The target is RaiA, a ribosome-associated translation inhibitor, here from a bacterium of the Patescibacteria group. The binder, a nanobody, sits where the target's N-terminal strand runs through a loop into a helix. All structures and binding effects described here come from computer modelling, not experiment.

Target sequence: MNINIKGTGIELIPEIYNYLSKKLSALGKFVTDDDTGACANVEIGKTTNKQKNGEIFFTEINFTVRGIDSRVKAYGDSLMSSMDKAKDLALEKLRTEKDKLTSH

Starting nanobody: QVQLVETGGGLVQAGGSLRLSCAASGRTSGIEVYAWFRQAPGTEREFVALILDNGITNYADSVKGRFVISRDNDKNMAYLQMNSLKSEDTAIYYCGAVQPGNKRPLQSVLAYAYWGQGTQVTVSS

Modelled complex:
């Protein structure tokens, strides 16, 4: 799975890259070796918009698996929490799409 | 010690394409990050793109969608495919490799211990 990241209002230090790589590895169970077009474009950073409860950090994942494009976005009180939440939303979408393909 | 040599620069018309290559030699096992930076006259080196050994990429906003970074670990090579070139892309392009144990932001020149001599890219109208 090809992963590209973009930072907004933050510095991209090695720890952020490593944390993201570890979290997104969970999506790999939905990617087969022949899905050479499988990719994720991840934007992480600080929002300029007002957020209730002080959750100013966000993670947005635009991903393509088996030719299906999906988008999730999550907010958190830290970059790490926003990444965790976005990963869980992405897994939920992939699980739902897999269930549709196998329903009969 | 790692030595880096850039090739593939040249003169190209606006809208054209070039592919830059970065050949690493010396102690090349375990290069975690290759990056491309560029420098126009009278400016500081600016970040263009990077690629980690696990294949994760990051691009400067000004080049995203036009440039593609890649690497071949078996050949100790990094590449920069540059498409839809603009006059603003005119610069000397430098290949960099991070220093071991680096904790600085990877878009910073200070993260990189090894540099090539650069290759000139000139985009004409």
């Amino acid at each position: 799975m090809n992963i590209n990241i973009k930072g907004t209002g933050i510095e991209l230090i090695p720890e952020i890259y490593n944390y993201l790589s570890k979290k997104l590895s969970a999506l790999g169970k939905f990617v087969t070796d022949d899905d050479t077009g499988a990719c994720a474009n991840v934007e992480i950073g600080k929002t300029t918009n007002k957020q209730k409860n002080g959750e100013i950090f966000f993670t947005e994942i635009n991903f393509t698996v088996r030719g299906i494009d999906s988008r999730v976005k999550a907010y958190g009180d830290s970059l790490m929490s926003s990444m965790d939440k976005a990963k869980d939303l992405a897994l939920e979408k992939l699980r739902t799409e897999k269930d549709k393909l196998t329903s009969h | 010690q790692v030595q880096l040599v850039e090739t593939g620069g040249g003169l190209v018309q606006a809208g054209g394409s070039l592919r830059l290559s970065c050949a690493a030699s010396g102690r090349t096992s375990g290069i975690e990050v290759y990056a491309w930076f560029r420098q126009a006259p009278g400016t500081e080196r600016e970040f263009v793109a990077l690629i980690l050994d696990n294949g994760i990429t990051n691009y400067a906003d000004s080049v995203k969608g036009r440039f593609v970074i890649s690497r071949d670990n078996d050949k100790n090579m990094a590449y920069l495919q540059m498409n839809s070139l603009k006059s603003e892309d005119t610069a000397i392009y430098y290949c960099g490799a991070v220093q071991p144990g680096n904790k600085r932001p990877l878009q910073s020149v200070l993260a990189y211990a090894y540099w090539g001599q650069g290759t000139q890219v000139t985009v004409s109208s």

Residues are numbered sequentially along each chain, not by an antibody scheme. In the starting design, the binder's CDR2 lies along the target's strand and against Y17 and S21 of its helix, while CDR3 meets the loop at E11, L12 and I13. Each variant is compared with the reference, the best design up to that point.

## Variant 1: S108R

Binder S108, in CDR3, has no steady contact with the target. With arginine there, predicted binding is improved. R108 forms a salt bridge with target E11, although binder N58 loses its hydrogen bond to target Y17. Pairing opposite charges may account for the gain. S108R is carried forward.

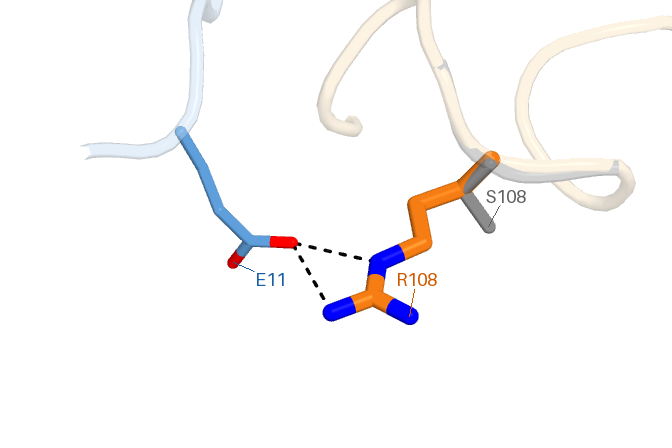
S108R beside target E11, with the old side chain in gray, the new one in orange and the target in blue. The close-ups each come from a single predicted structure, whose polar contacts are dashed; the description keeps to bonds found in a majority of the models.

## Variant 2: E32Y

Binder E32, in CDR1, also lacks a steady partner. The tyrosine variant comes out ahead in the prediction. Y32 rests against target P14 and hydrogen-bonds to target N18, and binder N58 regains its bond to Y17. Either the new contacts or the removal of a negative charge could be responsible. The reference now carries S108R+E32Y.

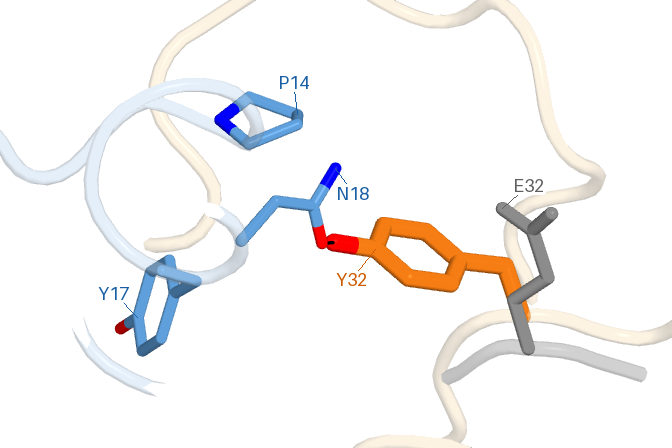
E32Y with target P14, Y17 and N18.

## Variant 3: N58S

Binder N58, in CDR2, hydrogen-bonds to the backbone of target I5 and to target Y17, against which it also packs. Serine scores far above the reference. It keeps both hydrogen bonds with a shorter side chain, and binder I56 now reaches Y17. The smaller residue probably lets CDR2 settle closer without giving up its polar partners. The reference becomes S108R+E32Y+N58S.

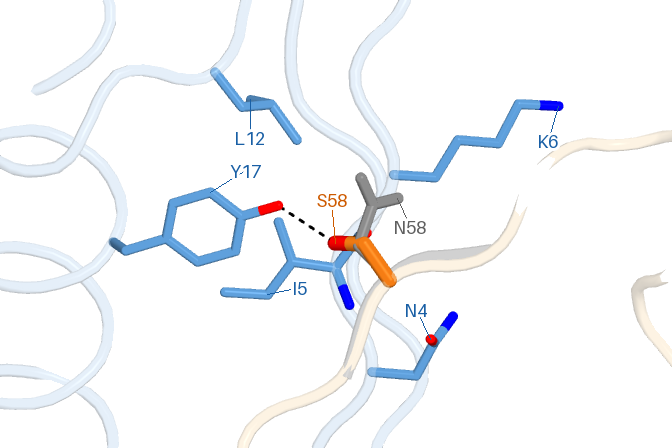
N58S with target N4, I5, K6, L12 and Y17.

## Variant 4: S58L

Leucine replaces binder S58, the hydrogen-bond partner of target Y17 and the I5 backbone. Predicted binding is greatly reduced. L58 touches both residues but can bond to neither through its side chain. Binder L50 and I56 come away from Y17, and Y32 from target P14, which suggests that the added bulk props the surfaces apart. Serine stays.

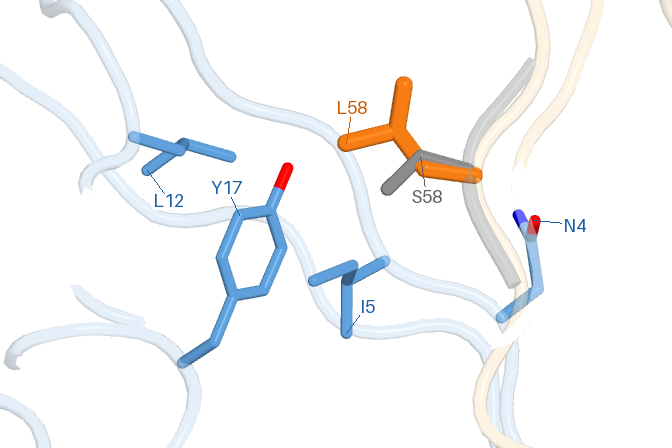
S58L with target N4, I5, L12 and Y17.

## Variant 5: L50G

Binder L50, in CDR2, lies against the ring of target Y17. The glycine variant falls far behind in the prediction and is dropped. G50 has no steady target contact, and binder I56 loses Y17 too. Removing the side chain probably leaves a gap in the hydrophobic surface that supports the ring.

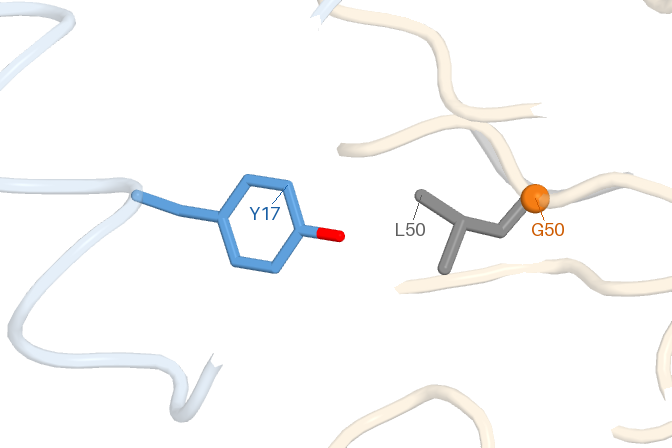
L50G beside target Y17.

## Variant 6: L50V

Valine puts a shorter hydrophobic side chain in place of binder L50, again next to target Y17. It scores below the reference, though by less than glycine does. V50 still touches Y17, and binder I56 gains target L20, but binder S58 trades its hydrogen bond to Y17 for packing against I5 and Y17. Leucine's reach seems to hold the ring in a better position, and L50 is retained.

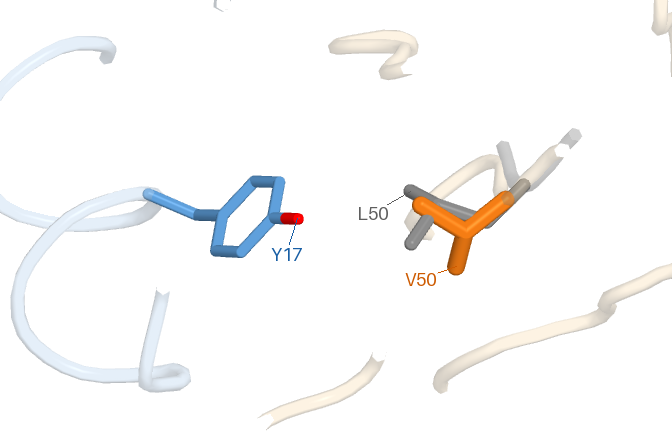
L50V beside target Y17.

## Variant 7: S58I

Isoleucine takes the place of binder S58, which bonds to target Y17 and the I5 backbone. This variant comes out far behind in the prediction. I58 offers only nonpolar contact with I5 and Y17, while binder L50 and I56 lose Y17 and binder Y59 loses target N4. As with leucine, a large nonpolar group appears to crowd a spot suited to a hydroxyl. The reference stands.

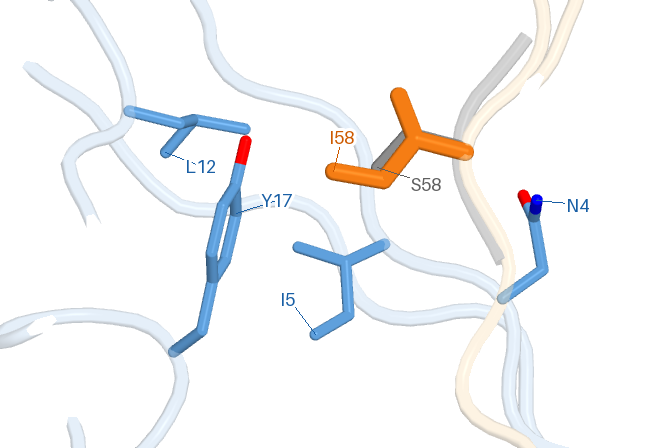
S58I with target N4, I5, L12 and Y17.

## Variant 8: P105N

Binder P105, in CDR3, sits against E11 and I13 of the target's loop. Asparagine reduces predicted binding and is not kept. N105 touches only E11, and the salt bridge from binder R108 disappears. Proline restricts the backbone and presents a nonpolar ring, so it may both shape CDR3 and suit I13 better than an amide does.

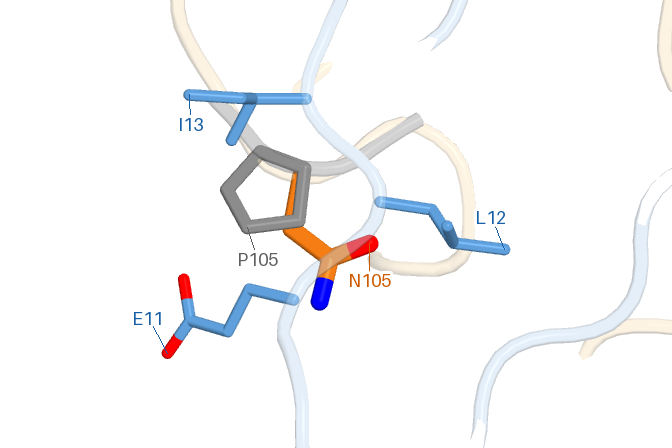
P105N with target E11, L12 and I13.

## Variant 9: Y59F

Binder Y59, in CDR2, leans on target N4, and phenylalanine removes only its hydroxyl. Predicted binding is essentially unchanged. F59 makes the same contact, so the hydroxyl appears dispensable. With no gain, the reference keeps tyrosine.

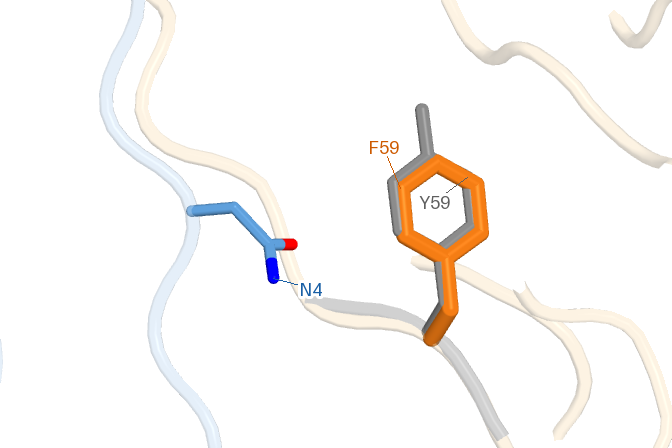
Y59F beside target N4.

## Variant 10: R108W

Tryptophan replaces binder R108, the salt-bridge partner of target E11. The variant scores far below the reference and is set aside. The model cannot place it on the target with confidence, so its contacts cannot be read. A bulky, rigid ring may fit poorly here, but that remains a guess.

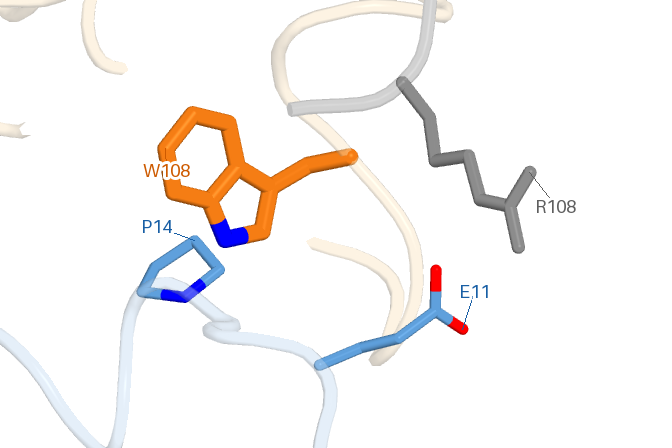
R108W, laid onto the reference's pose, with target E11 and P14.

## Variant 11: P105E

Glutamate is substituted for binder P105, which contacts target E11 and I13. Predicted binding is sharply reduced. E105 touches E11 and L12 but not I13, and both the R108 salt bridge and the S58 hydrogen bond to target Y17 are lost. Besides giving up proline's shape, this substitution puts a negative charge beside E11, which may explain why it fares worse than asparagine. Proline stays.

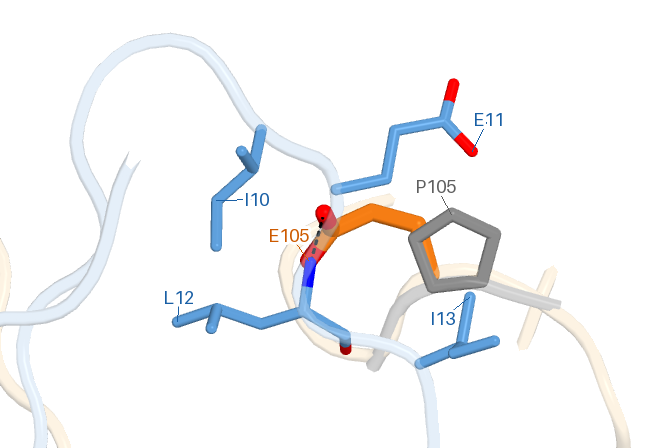
P105E with target I10, E11, L12 and I13.

## Variant 12: Y32K

Binder Y32 lies against target P14 and hydrogen-bonds to target N18. Lysine scores about level with the reference, which keeps Y32. K32 makes no steady target contact, so the tyrosine's contacts seem to add little in this design. The earlier gain from E32Y may owe more to removing glutamate.

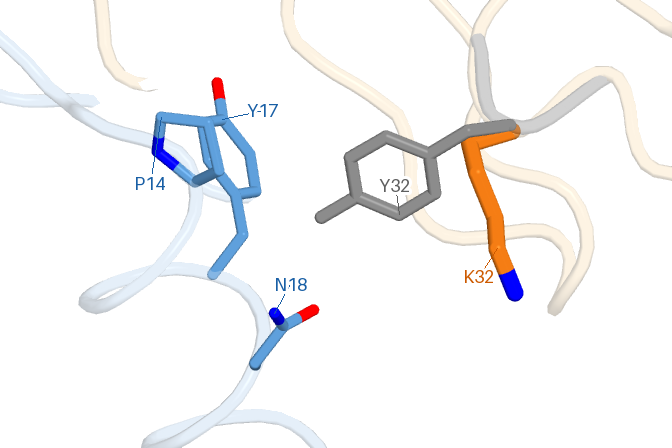
Y32K with target P14, Y17 and N18.

## Variant 13: L106W

Binder L106, in CDR3, nestles against target P14 and Y17, and its backbone hydrogen-bonds to that of target L12. With tryptophan, the design comes out far behind in the prediction. W106 still touches P14 and Y17, but the backbone bond is gone. Binder S58 gains packing with Y17, while Y32 loses P14 and I56 loses Y17. The large ring probably pushes CDR3 off the target's loop. Leucine is retained.

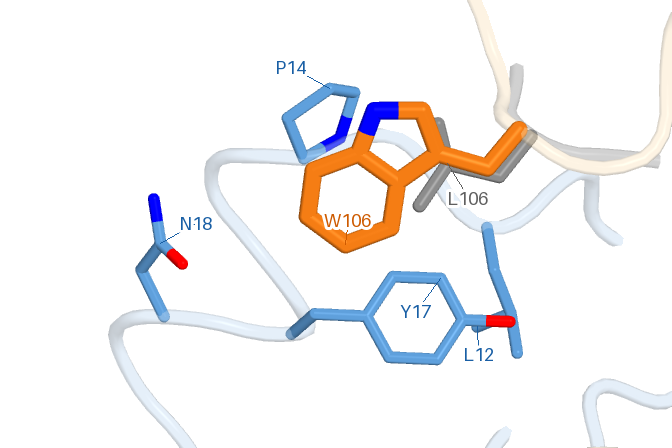
L106W with target L12, P14, Y17 and N18.

## Variant 14: Y32F

Phenylalanine keeps the ring of binder Y32, which meets target P14, and removes the hydroxyl available to bond with target N18. Predicted binding is about the same. F32 only grazes these residues. Tyrosine, lysine and phenylalanine thus perform alike, consistent with a tolerant position where the original acid was the drawback. The reference is unchanged.

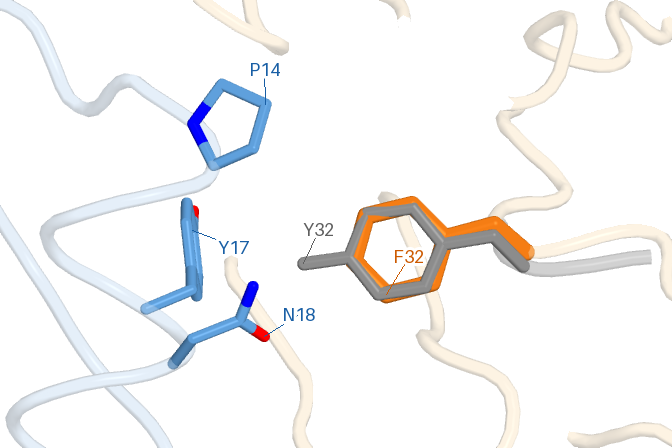
Y32F with target P14, Y17 and N18.

## Variant 15: R108S

This substitution returns binder R108, paired with target E11, to the starting serine. The variant comes out roughly even in the prediction, and R108 stays. S108 has no steady target contact, so the salt bridge appears dispensable now, although arginine helped in the starting design. Perhaps E32Y+N58S secures the pose well enough without it. Loss of this bridge alone is therefore unlikely to explain the results for R108W, P105N or P105E.

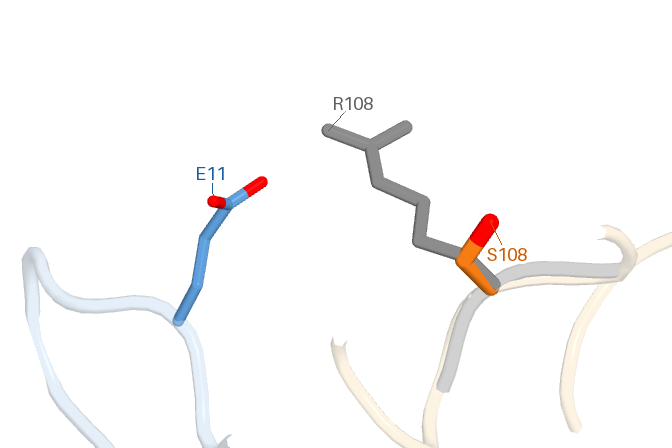
R108S beside target E11.

## Variant 16: G101L

Binder G101, in CDR3, makes no steady contact with the target. Leucine scores below the reference and is not adopted. L101 finds no steady partner either, so contacts do not explain the result. Glycine may allow a backbone conformation that CDR3 needs.

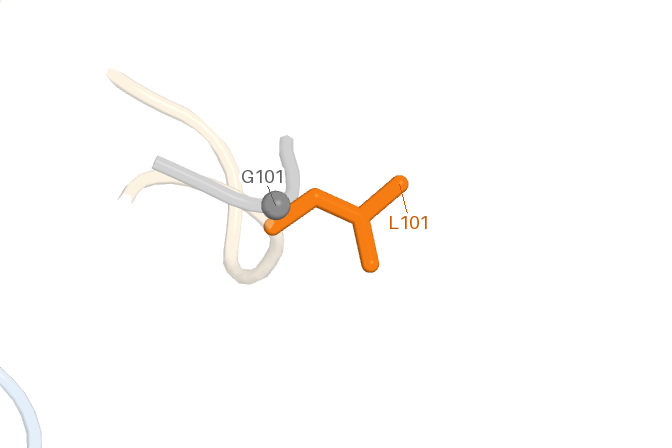
G101L, with no target residue close enough to be drawn.

## Variant 17: S58V

Valine replaces binder S58, whose partners are target Y17 and the I5 backbone. Predicted binding is reduced, though less than with leucine or isoleucine. V58 touches I5 and Y17 without the hydrogen bonds, and binder L50 and I56 again lose Y17. New hydrogen bonds to target N4, from binder K64 and the T57 backbone, do not make up the difference. Smaller size probably limits the damage, but valine cannot stand in for the hydroxyl. Serine stays.

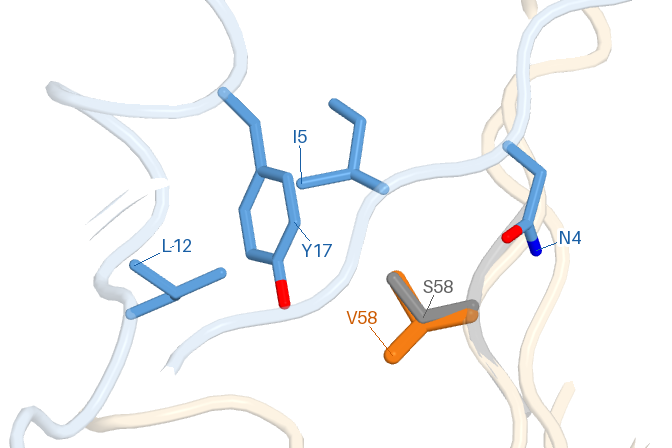
S58V with target N4, I5, L12 and Y17.

## The final design

The best design overall is E32Y+N58S+S108R. It scores far above the starting nanobody, and its interface is modelled with confidence.

Final nanobody: QVQLVETGGGLVQAGGSLRLSCAASGRTSGIYVYAWFRQAPGTEREFVALILDNGITSYADSVKGRFVISRDNDKNMAYLQMNSLKSEDTAIYYCGAVQPGNKRPLQRVLAYAYWGQGTQVTVSS

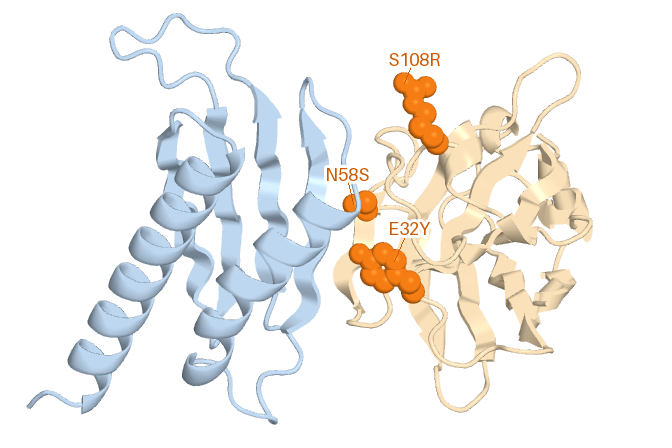
The final complex, with the target in pale blue, the binder in pale orange and the side chains that differ from the start as orange spheres.

## What this target wants from a binder

The predictions favor a close fit around target Y17, which is cradled by binder L50, L52, I56 and L106. Leucine is preferred to smaller residues at 50 and to tryptophan at 106, where the backbone also bonds to target L12. Position 58 does best with a small polar side chain: serine bonds to Y17 and the I5 backbone with less bulk than asparagine.

Binder T57 pairs its backbone with target I3 and I5, N54 bonds to target S21, and framework D61 forms a salt bridge with target K6. These positions, like 52 and 56, were not varied, so their preferences are untested. In CDR3, the predictions favor proline at 105 and glycine at 101.

The edges allow more freedom: tyrosine, phenylalanine or lysine at 32, tyrosine or phenylalanine at 59, and arginine or serine at 108 in the final design. The predictions argue against valine, leucine or isoleucine at 58, shortening the side chain at 50, tryptophan at 106 or 108, and glutamate at 32 or 105.